User: What is the target, and where does the binder sit on it?

Reply: It is a gamma-glutamylcyclotransferase AIG2-like domain-containing protein from Penicillium brevicompactum. The site combines helices, loops and strand residues into a largely hydrophobic surface with charged groups around it. Every structure and binding outcome here is computed, and none comes from experiment.

User: The target sequence is: MAFSPNSPRDFKQALANTLTDQEVDTFLRQPDSSPSFAYGALMLPTILKYHTDIDQKVRIQKSMTKATLHGYQLCQYADQGMPVIVQSDNRDHKVEGILVFGLNREQRNAIHELESGLQKLASVQVQICQRRLKDNKHSMRMIDAGAFEWNPAGDSTTGNHFGLKLIRGSMWDVEPFLQSPLCRHMVQSQDRRSREAALEDQERYL

The starting design, an 81-residue minibinder, is: MRRRRMSPEEKRRSLREFERALEEGDRDEAAEVLLAVDDRGLLEDFLEAVEEKIAEADKPRSAELEYFLRFLKKFLRRRRR

Co-folded model of the target and the binder:
Amino acid sequence: MAFSPNSPRDFKQALANTLTDQEVDTFLRQPDSSPSFAYGALMLPTILKYHTDIDQKVRIQKSMTKATLHGYQLCQYADQGMPVIVQSDNRDHKVEGILVFGLNREQRNAIHELESGLQKLASVQVQICQRRLKDNKHSMRMIDAGAFEWNPAGDSTTGNHFGLKLIRGSMWDVEPFLQSPLCRHMVQSQDRRSREAALEDQERYL
Amino acid sequence: MRRRRMSPEEKRRSLREFERALEEGDRDEAAEVLLAVDDRGLLEDFLEAVEEKIAEADKPRSAELEYFLRFLKKFLRRRRR
């Protein structure tokens, strides 16, 4: 399920975006700019901007691309929690998500503050489809990235992933989250801040 | 447009509503109660309520409550004007 009719346009753009190999190389050469693999609400560019304090006008979807993480399974708490990923012994298991390039250290720290706790940051390799600039052909590329994974060190984890359920399919369905009060707030907050910034620019030119 | 100022009684009622929503696992109601509040002291009380529920909750609820806690902390930071 790559697209829902009701998905935000910037999210559709992120999922459809294909970077050139030269663009990927440029992002990877930036110092202290490790890519992040998103598989939950942070796949949504507006939600990512909210949490990282990026202005809504910045088109970060151009620095985002669909990615596959092999050897993991997508799970969620109970029947409506946020998704988590769990390592799997089966390399055919996979999680579809988005690889995010171009975040600076402060922005990555904001994600860490949001996601840490019952999840831990892991070094993973994700697969993307890039376009070779030289011949305009597509190729698959493995990229080192950070991803938050379920941390089973809780008191009640003996022998069981308590309350976690496997999500059918390999990509989290964003639609229920898009309908939530928290999502509405974050979208409205980003729109308000964008309008306030535009107003300040007008006042400066008077 | 100005938000209404809450009386001490209204603040206590709002906190009880928030705590009830957390206890019942109704995240959308907890979010609605939280989002209607403009009083920083009451929002810090909500933060404490979430932290208390995390300490006593089983693993699935703790994970969901951790996300809500992170959102609330971000929400408090963004309210500086």
């Amino acid at each position: 399920m790559a697209f829902s009719p009701n998905s935000p346009r910037d999210f559709k753009q992120a999922l459809a975006n294909t970077l050139t190999d030269q663009e990927v190389d440029t992002f990877l050469r930036q110092p202290d700019s490790s890519p992040s693999f998103a598989y939950g609400a942070l796949m949504l560019p507006t939600i990512l901007k909210y949490h990282t304090d990026i202005d809504q006008k910045v088109r970060i979807q151009k620095s985002m691309t669909k990615a596959t993480l092999h050897g993991y399974q997508l799970c969620q708490y109970a029947d409506q929690g946020m998704p988590v990923i769990v390592q799997s012994d089966n390399r055919d298991h996979k999680v579809e998500g988005i690889l995010v390039f171009g975040l600076n250290r402060e922005q990555r720290n904001a994600i860490h503050e949001l996601e840490s706790g019952l999840q831990k940051l892991a070094s993973v390799q994700v697969q993307i489809c890039q376009r070779r600039l030289k011949d305009n052909k597509h190729s698959m590329r493995m990229i080192d990235a950070g991803a938050f994974e379920w941390n089973p060190a809780g008191d009640s984890t003996t022998g069981n992933h308590f309350g976690l359920k496997l999500i059918r399919g390999s990509m989290w369905d964003v639609e229920p989250f898009l309908q939530s009060p928290l999502c509405r707030h974050m979208v409205q907050s980003q729109d308000r801040r964008s309008r306030e910034a535009a107003l300040e620019d007008q006042e400066r030119y008077l | 447009m100005r938000r209404r100022r809450m009386s001490p009684e209204e603040k206590r009622r709002s906190l009880r509503e928030f705590e009830r929503a957390l206890e019942e696992g109704d995240r959308d109601e907890a979010a609605e109660v939280l989002l209607a509040v403009d009083d920083r002291g009451l929002l810090e009380d909500f933060l404490e309520a979430v932290e208390e529920k995390i300490a006593e909750a089983d693993k699935p609820r703790s994970a969901e409550l951790e996300y809500f806690l992170r959102f609330l902390k971000k929400f408090l930071r963004r309210r500086r004007r």

How do they meet?

Reply: The binder's second helix lies against target Pro181 to His185. Its fourth helix runs from target Phe162 and Trp150, past Leu114, to Tyr50 and Asp53. This is our initial working design, and each round is compared with the working design of the moment.

User: Do arginine in place of binder Lys59, glycine in place of Tyr67 and leucine in place of Phe71 favour complex formation?

Reply: Lys59 rests on target Leu118, Tyr67 on Met82 and Leu114, and Phe71 on Tyr50, Leu182, His185 and Met186. Formation is predicted to be strongly disfavoured, and no reliable pose emerges. Losing two aromatic rings and putting flexible glycine in a helix could both cost, but the mutations cannot be separated.

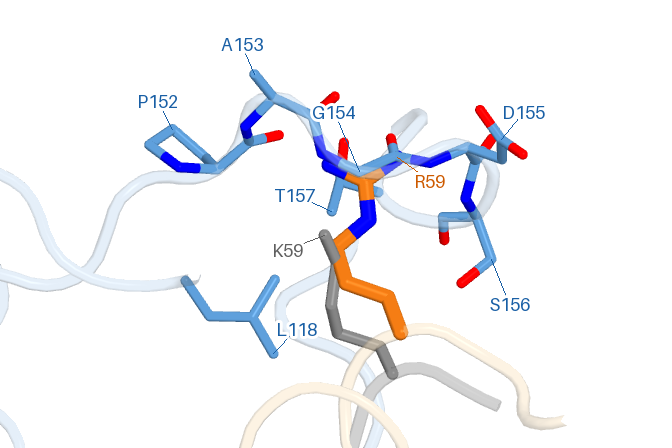
Arginine in place of Lys59, overlaid on the earlier pose near target Leu118 and Pro152, with the old side chain gray, the new one orange and target residues blue. The close-ups each come from a single predicted structure, whose polar contacts are dashed; a bond that most other predictions lack is treated as absent in the text.

User: Is methionine in place of binder Glu66 likely to hurt the interaction?

Reply: Glu66 lies against target Leu118. Yes, the prediction is far worse, with no dependable placement of the binder. Methionine beside leucine looks reasonable, so the contacts leave this unexplained.

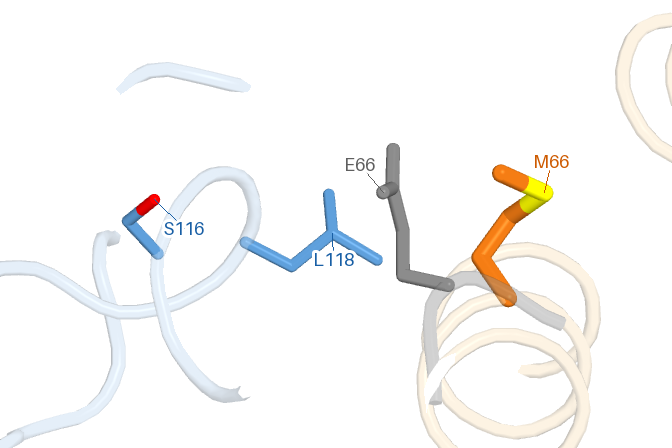
Methionine in place of Glu66, with target Ser116 and Leu118.

User: Does phenylalanine in place of binder Pro60 make a better binder?

Reply: Pro60 nestles against target Tyr77 and Phe162. No, a much worse one is predicted, and the pose becomes uncertain. Compact proline probably suits both the start of the helix and a space too tight for phenylalanine.

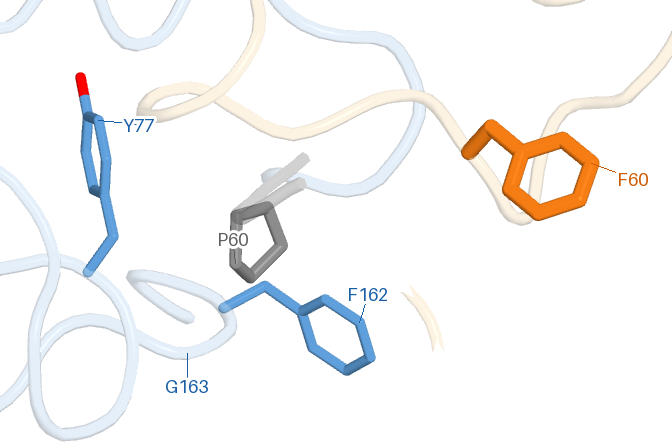
Phenylalanine in place of Pro60, overlaid on the earlier pose near target Tyr77 and Phe162.

User: How do methionine in place of binder Asp28, glutamate in place of Lys74 and serine in place of Arg78 affect the favourability of binding?

Reply: Asp28 touches target Pro181. Lys74 and Arg78 both contact Tyr50 and form salt bridges with Asp53, and Arg78 also hydrogen-bonds to Ser189 and Gln190. Predicted favourability drops sharply, leaving no trustworthy pose. Removing both positive partners of Asp53 and adding a negative one is a plausible cause, though the mutation at 28 may contribute.

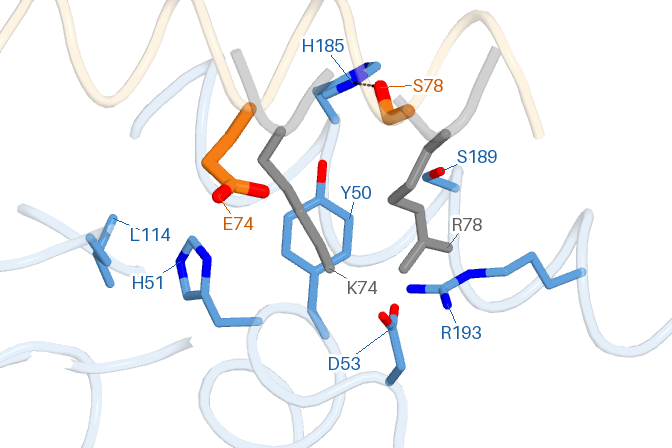
Serine in place of Arg78 and glutamate in place of Lys74, with target Tyr50, His51 and Asp53.

User: Is complex formation favoured by proline in place of binder Lys59?

Reply: Lys59 leans on target Leu118. Formation is favoured in the prediction, and this variant becomes the working design. Pro59 only grazes Leu118 and Trp150, so contacts hardly explain the gain. Proline may instead stiffen the start of the fourth helix.

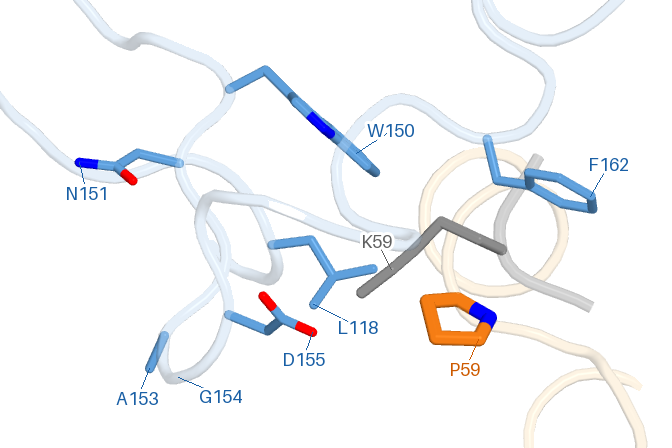
Proline in place of Lys59, with target Leu118, Trp150 and Phe162.

User: Would methionine in place of binder Glu64 hurt the interaction?

Reply: In the new working design, Glu64 sits against target Tyr77 and Gly81 and hydrogen-bonds to the Met82 backbone. Yes, it is predicted to hurt. Met64 finds no lasting contact, which suggests that the carboxylate helps hold this position against the target loop.

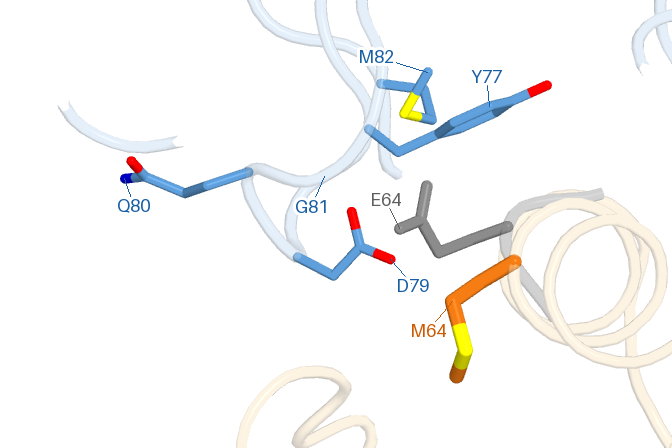
Methionine in place of Glu64, with target Tyr77, Gly81 and Met82.

User: Does methionine in place of binder Arg80 improve the binder?

Reply: Arg80 just brushes target Glu196. No, the modelled binder is worse. Met80 makes no stable contact, while binder Glu64 loses target Tyr77 and binder Arg78 loses its salt bridge to Asp53. The cost may therefore be indirect.

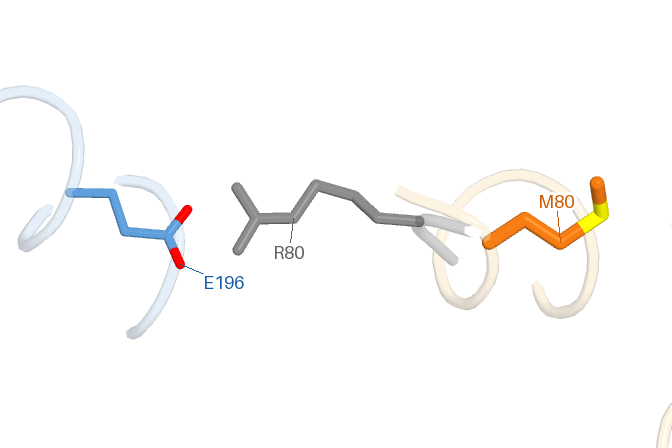
Methionine in place of Arg80, with target Glu196.

User: What does leucine in place of binder Tyr67 do to the thermodynamics of binding?

Reply: Tyr67 covers target Met82 and Leu114. Computed favourability goes down. Leu67 scarcely reaches either, so it seems to give up the ring's packing without supplying another interaction.

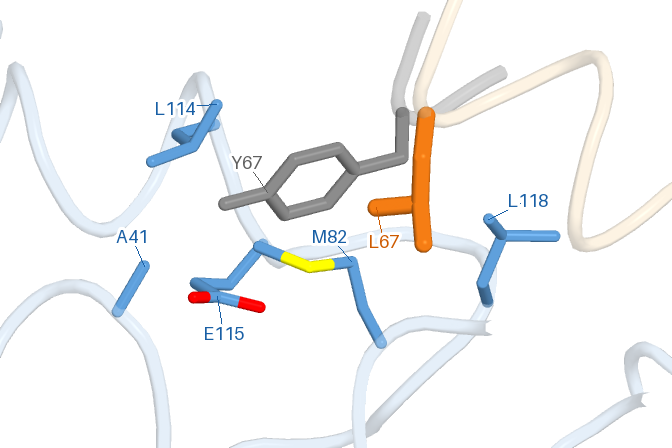
Leucine in place of Tyr67, with target Met82, Leu114 and Glu115.

User: Is the complex favoured or disfavoured by arginine in place of binder Glu64?

Reply: Glu64 still meets target Tyr77, Gly81 and the Met82 backbone. The complex is heavily disfavoured in the prediction. Arg64 keeps Tyr77 and gains a salt bridge with Asp79, but lets go of Gly81 and Met82, and binder Ala63 loses target Trp150. As with methionine, the fit against the loop appears to suffer, and the new ion pair does not compensate.

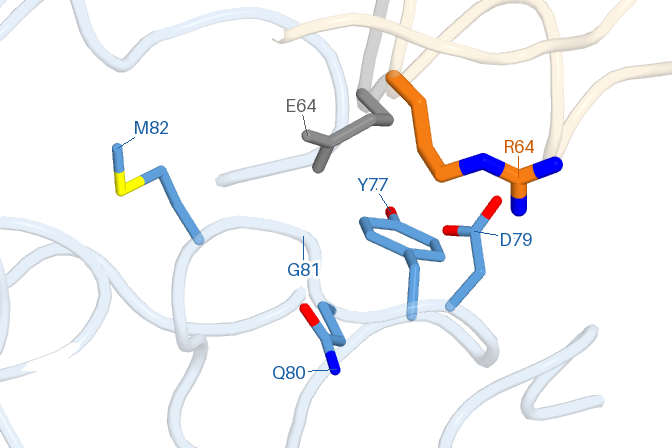
Arginine in place of Glu64, with target Tyr77, Asp79 and Met82.

User: Are glycine in place of binder Ala31, arginine in place of Glu66 and valine in place of Phe71 likely to hurt?

Reply: Ala31 sits on target Pro181 and Leu182, Glu66 now skims Ser116 to Leu118, and Phe71 spans Tyr50, Leu182, His185 and Met186. Yes, they are expected to hurt badly. Gly31 hardly meets Pro181, Arg66 has no consistent partner and Val71 keeps only Leu182. Binder Ala63 also loses target Trp150. Thinner hydrophobic packing is the likely problem, though no single mutation can be blamed.

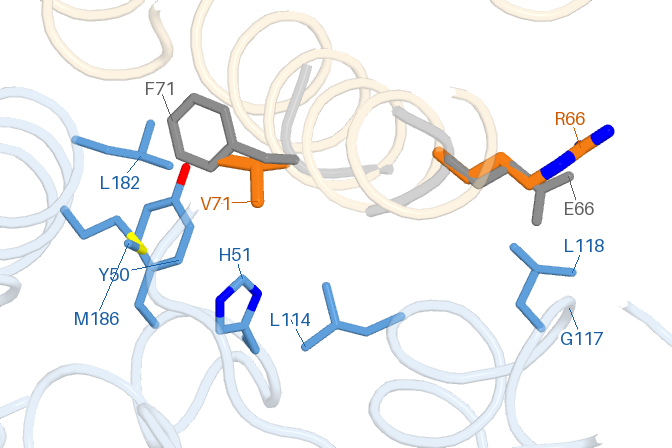
Valine in place of Phe71 and arginine in place of Glu66, with target Tyr50, Leu118 and Leu182.

User: Does methionine in place of binder Leu35 give a better binder?

Reply: Leu35 presses on target Pro181 and His185. No, the predicted binder is far worse and cannot be placed with confidence. Leucine's branched shape may fit here in a way that a more flexible chain does not.

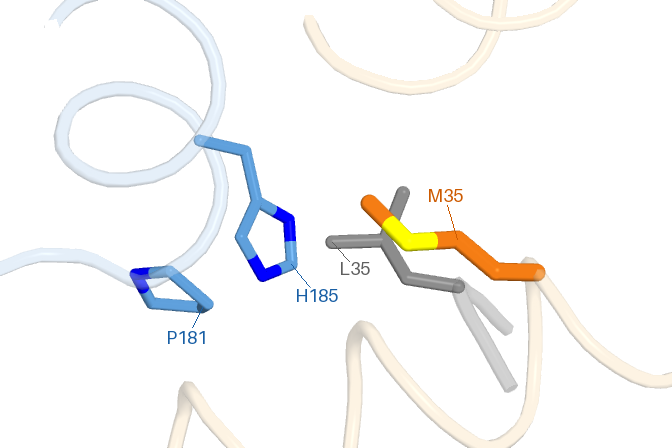
Methionine in place of Leu35, with target Pro181 and His185.

User: How does glutamate in place of binder Asp28 affect binding favourability?

Reply: Asp28 rests against target Pro181. Favourability falls steeply in the model, and Glu28 retains only a faint contact with that proline. The charge is unchanged, so length may matter, although this small contact change hardly accounts for so large a drop.

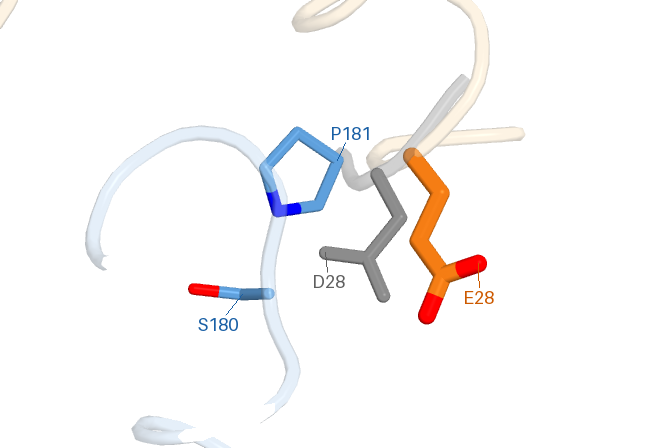
Glutamate in place of Asp28, with target Ser180 and Pro181.

User: Does arginine in place of binder Phe71 favour or disfavour the complex?

Reply: Phe71 sits among target Tyr50, Leu182, His185 and Met186. The complex is predicted to be strongly disfavoured, with no convincing pose. Burying a charge in this mostly nonpolar patch is probably costly. The earlier leucine and valine variants also lacked the ring, though they carried other mutations.

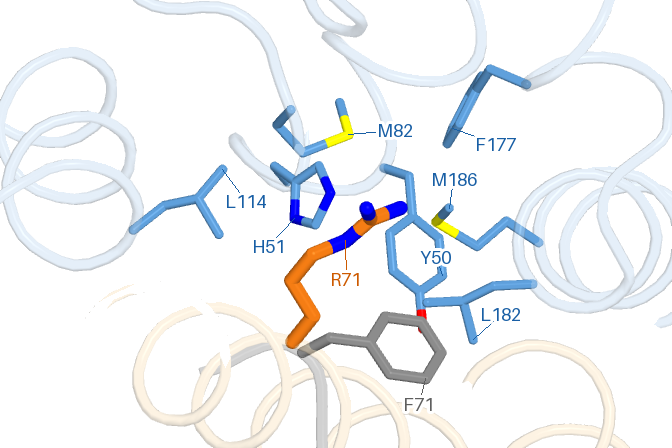
Arginine in place of Phe71, with target Tyr50, Leu182 and Met186.

User: Would threonine in place of binder Asp28, phenylalanine in place of Tyr67 and glutamate in place of Arg70 harm the interaction?

Reply: Asp28 contacts target Pro181, and Tyr67 contacts Met82 and Leu114. Arg70 lies on Leu114 and hydrogen-bonds to the backbones of Glu113 and Ser116. Yes, severe harm is predicted, and the pose is unresolved. Glu70 might be repelled by target Glu113 and Glu115, but either other mutation could also be responsible.

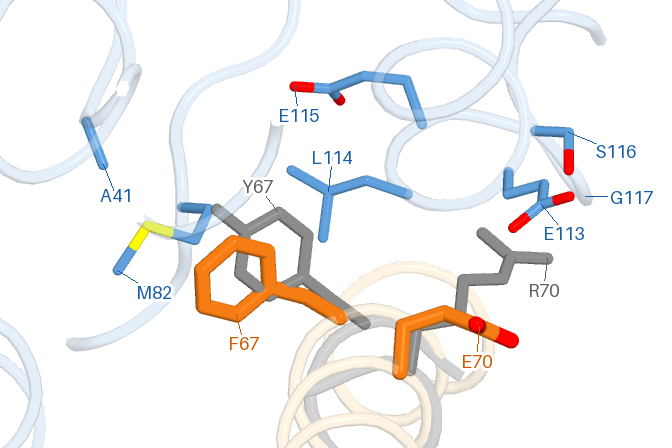
Glutamate in place of Arg70 and phenylalanine in place of Tyr67, with target Glu113, Leu114 and Glu115.

User: Is the binder better with lysine in place of its Ala31?

Reply: Ala31 tucks against target Pro181 and Leu182. No, it is predicted to be much worse, without a credible pose. A long, charged side chain probably has no room in this close nonpolar contact.

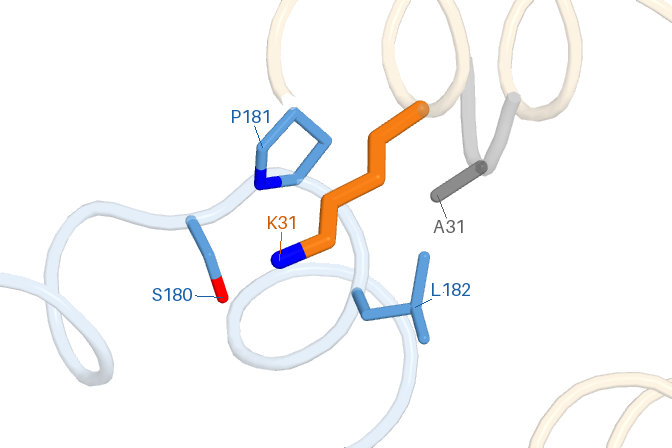
Lysine in place of Ala31, with target Pro181 and Leu182.

User: What happens to favourability with phenylalanine in place of binder Leu35, phenylalanine in place of Tyr67 and tyrosine in place of Arg78?

Reply: Leu35 meets target Pro181 and His185, Tyr67 meets Met82 and Leu114, and Arg78 links Tyr50, Asp53, Ser189 and Gln190. Computed favourability goes far down, and the binder shifts. Phe35 now contacts Pro181 and Leu182, and Phe67 moves to Tyr77, Trp150 and Phe162. Tyr78 lands among His51, Met82, Leu114 and Glu115, hydrogen-bonding to the last. Binder Glu64 loses target Tyr77. Together, the new aromatic contacts apparently cannot replace the original arrangement.

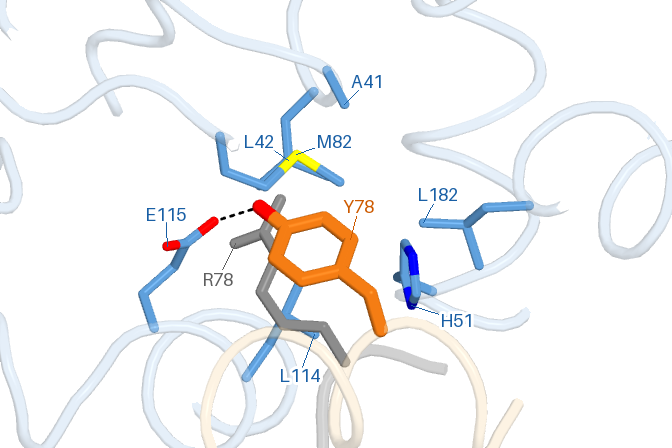
Tyrosine in place of Arg78, with the old binder overlaid on the new pose near target His51, Leu114 and Glu115.

User: Is complex formation favoured by lysine in place of binder Tyr67, glutamine in place of Arg70 and tyrosine in place of Arg80?

Reply: Tyr67 lies on target Met82 and Leu114, Arg70 touches Leu114 and bonds to the Glu113 and Ser116 backbones, and Arg80 grazes Glu196. Formation is predicted to be favoured, so this becomes the working design. Lys67 forms a salt bridge with Glu115, Gln70 rests on Glu113 and Leu114, and Tyr80 has no persistent contact. The salt bridge may supply what leucine could not, but no variant isolates it.

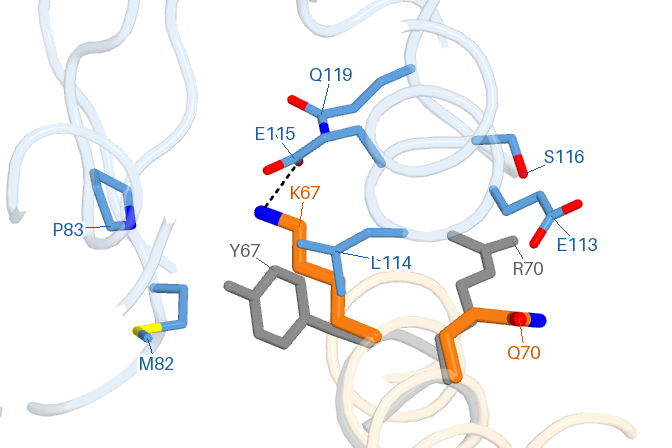
Lysine in place of Tyr67 and glutamine in place of Arg70, with target Glu113, Leu114 and Glu115.

User: Which design is best overall?

Reply: The one carrying Pro59, Lys67, Gln70 and Tyr80. It is predicted to bind far better than the start, with a confidently modelled interface in which binder Pro59 now rests on target Trp150.

Its sequence is: MRRRRMSPEEKRRSLREFERALEEGDRDEAAEVLLAVDDRGLLEDFLEAVEEKIAEADPPRSAELEKFLQFLKKFLRRRYR

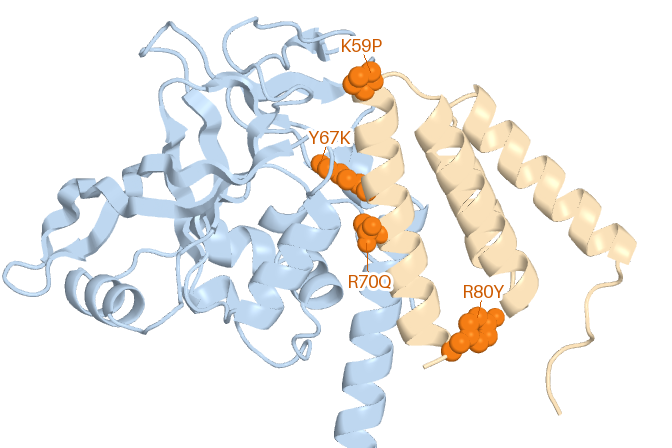
The final complex, with the target pale blue, the binder pale orange and side chains that differ from the start as orange spheres.

User: What does this target want from a binder?

Reply: The predictions favour close nonpolar packing with well-placed charges around it. Binder Phe71 supplies an aromatic ring to target Tyr50, Leu182, His185 and Met186. Short Asp28, small Ala31 and branched Leu35 fit around target Pro181. Prolines at binder positions 59 and 60 suit the aromatic patch of target Trp150, Tyr77 and Phe162.

Among polar contacts, they favour binder Glu64 beside the target's Gly81 loop and positive Lys74 and Arg78 facing target Asp53, though those two were only changed alongside other mutations. Binder Lys67 paired with target Glu115 is favoured as part of a set with Gln70 and Tyr80.

The predictions argue against bulk at binder positions 31 and 60, extra length at 28, charge at 71, and methionine at 35, 64, 66 or 80. They also warn against trading an established fit for a new salt bridge or aromatic contact without checking what the rest of the interface loses.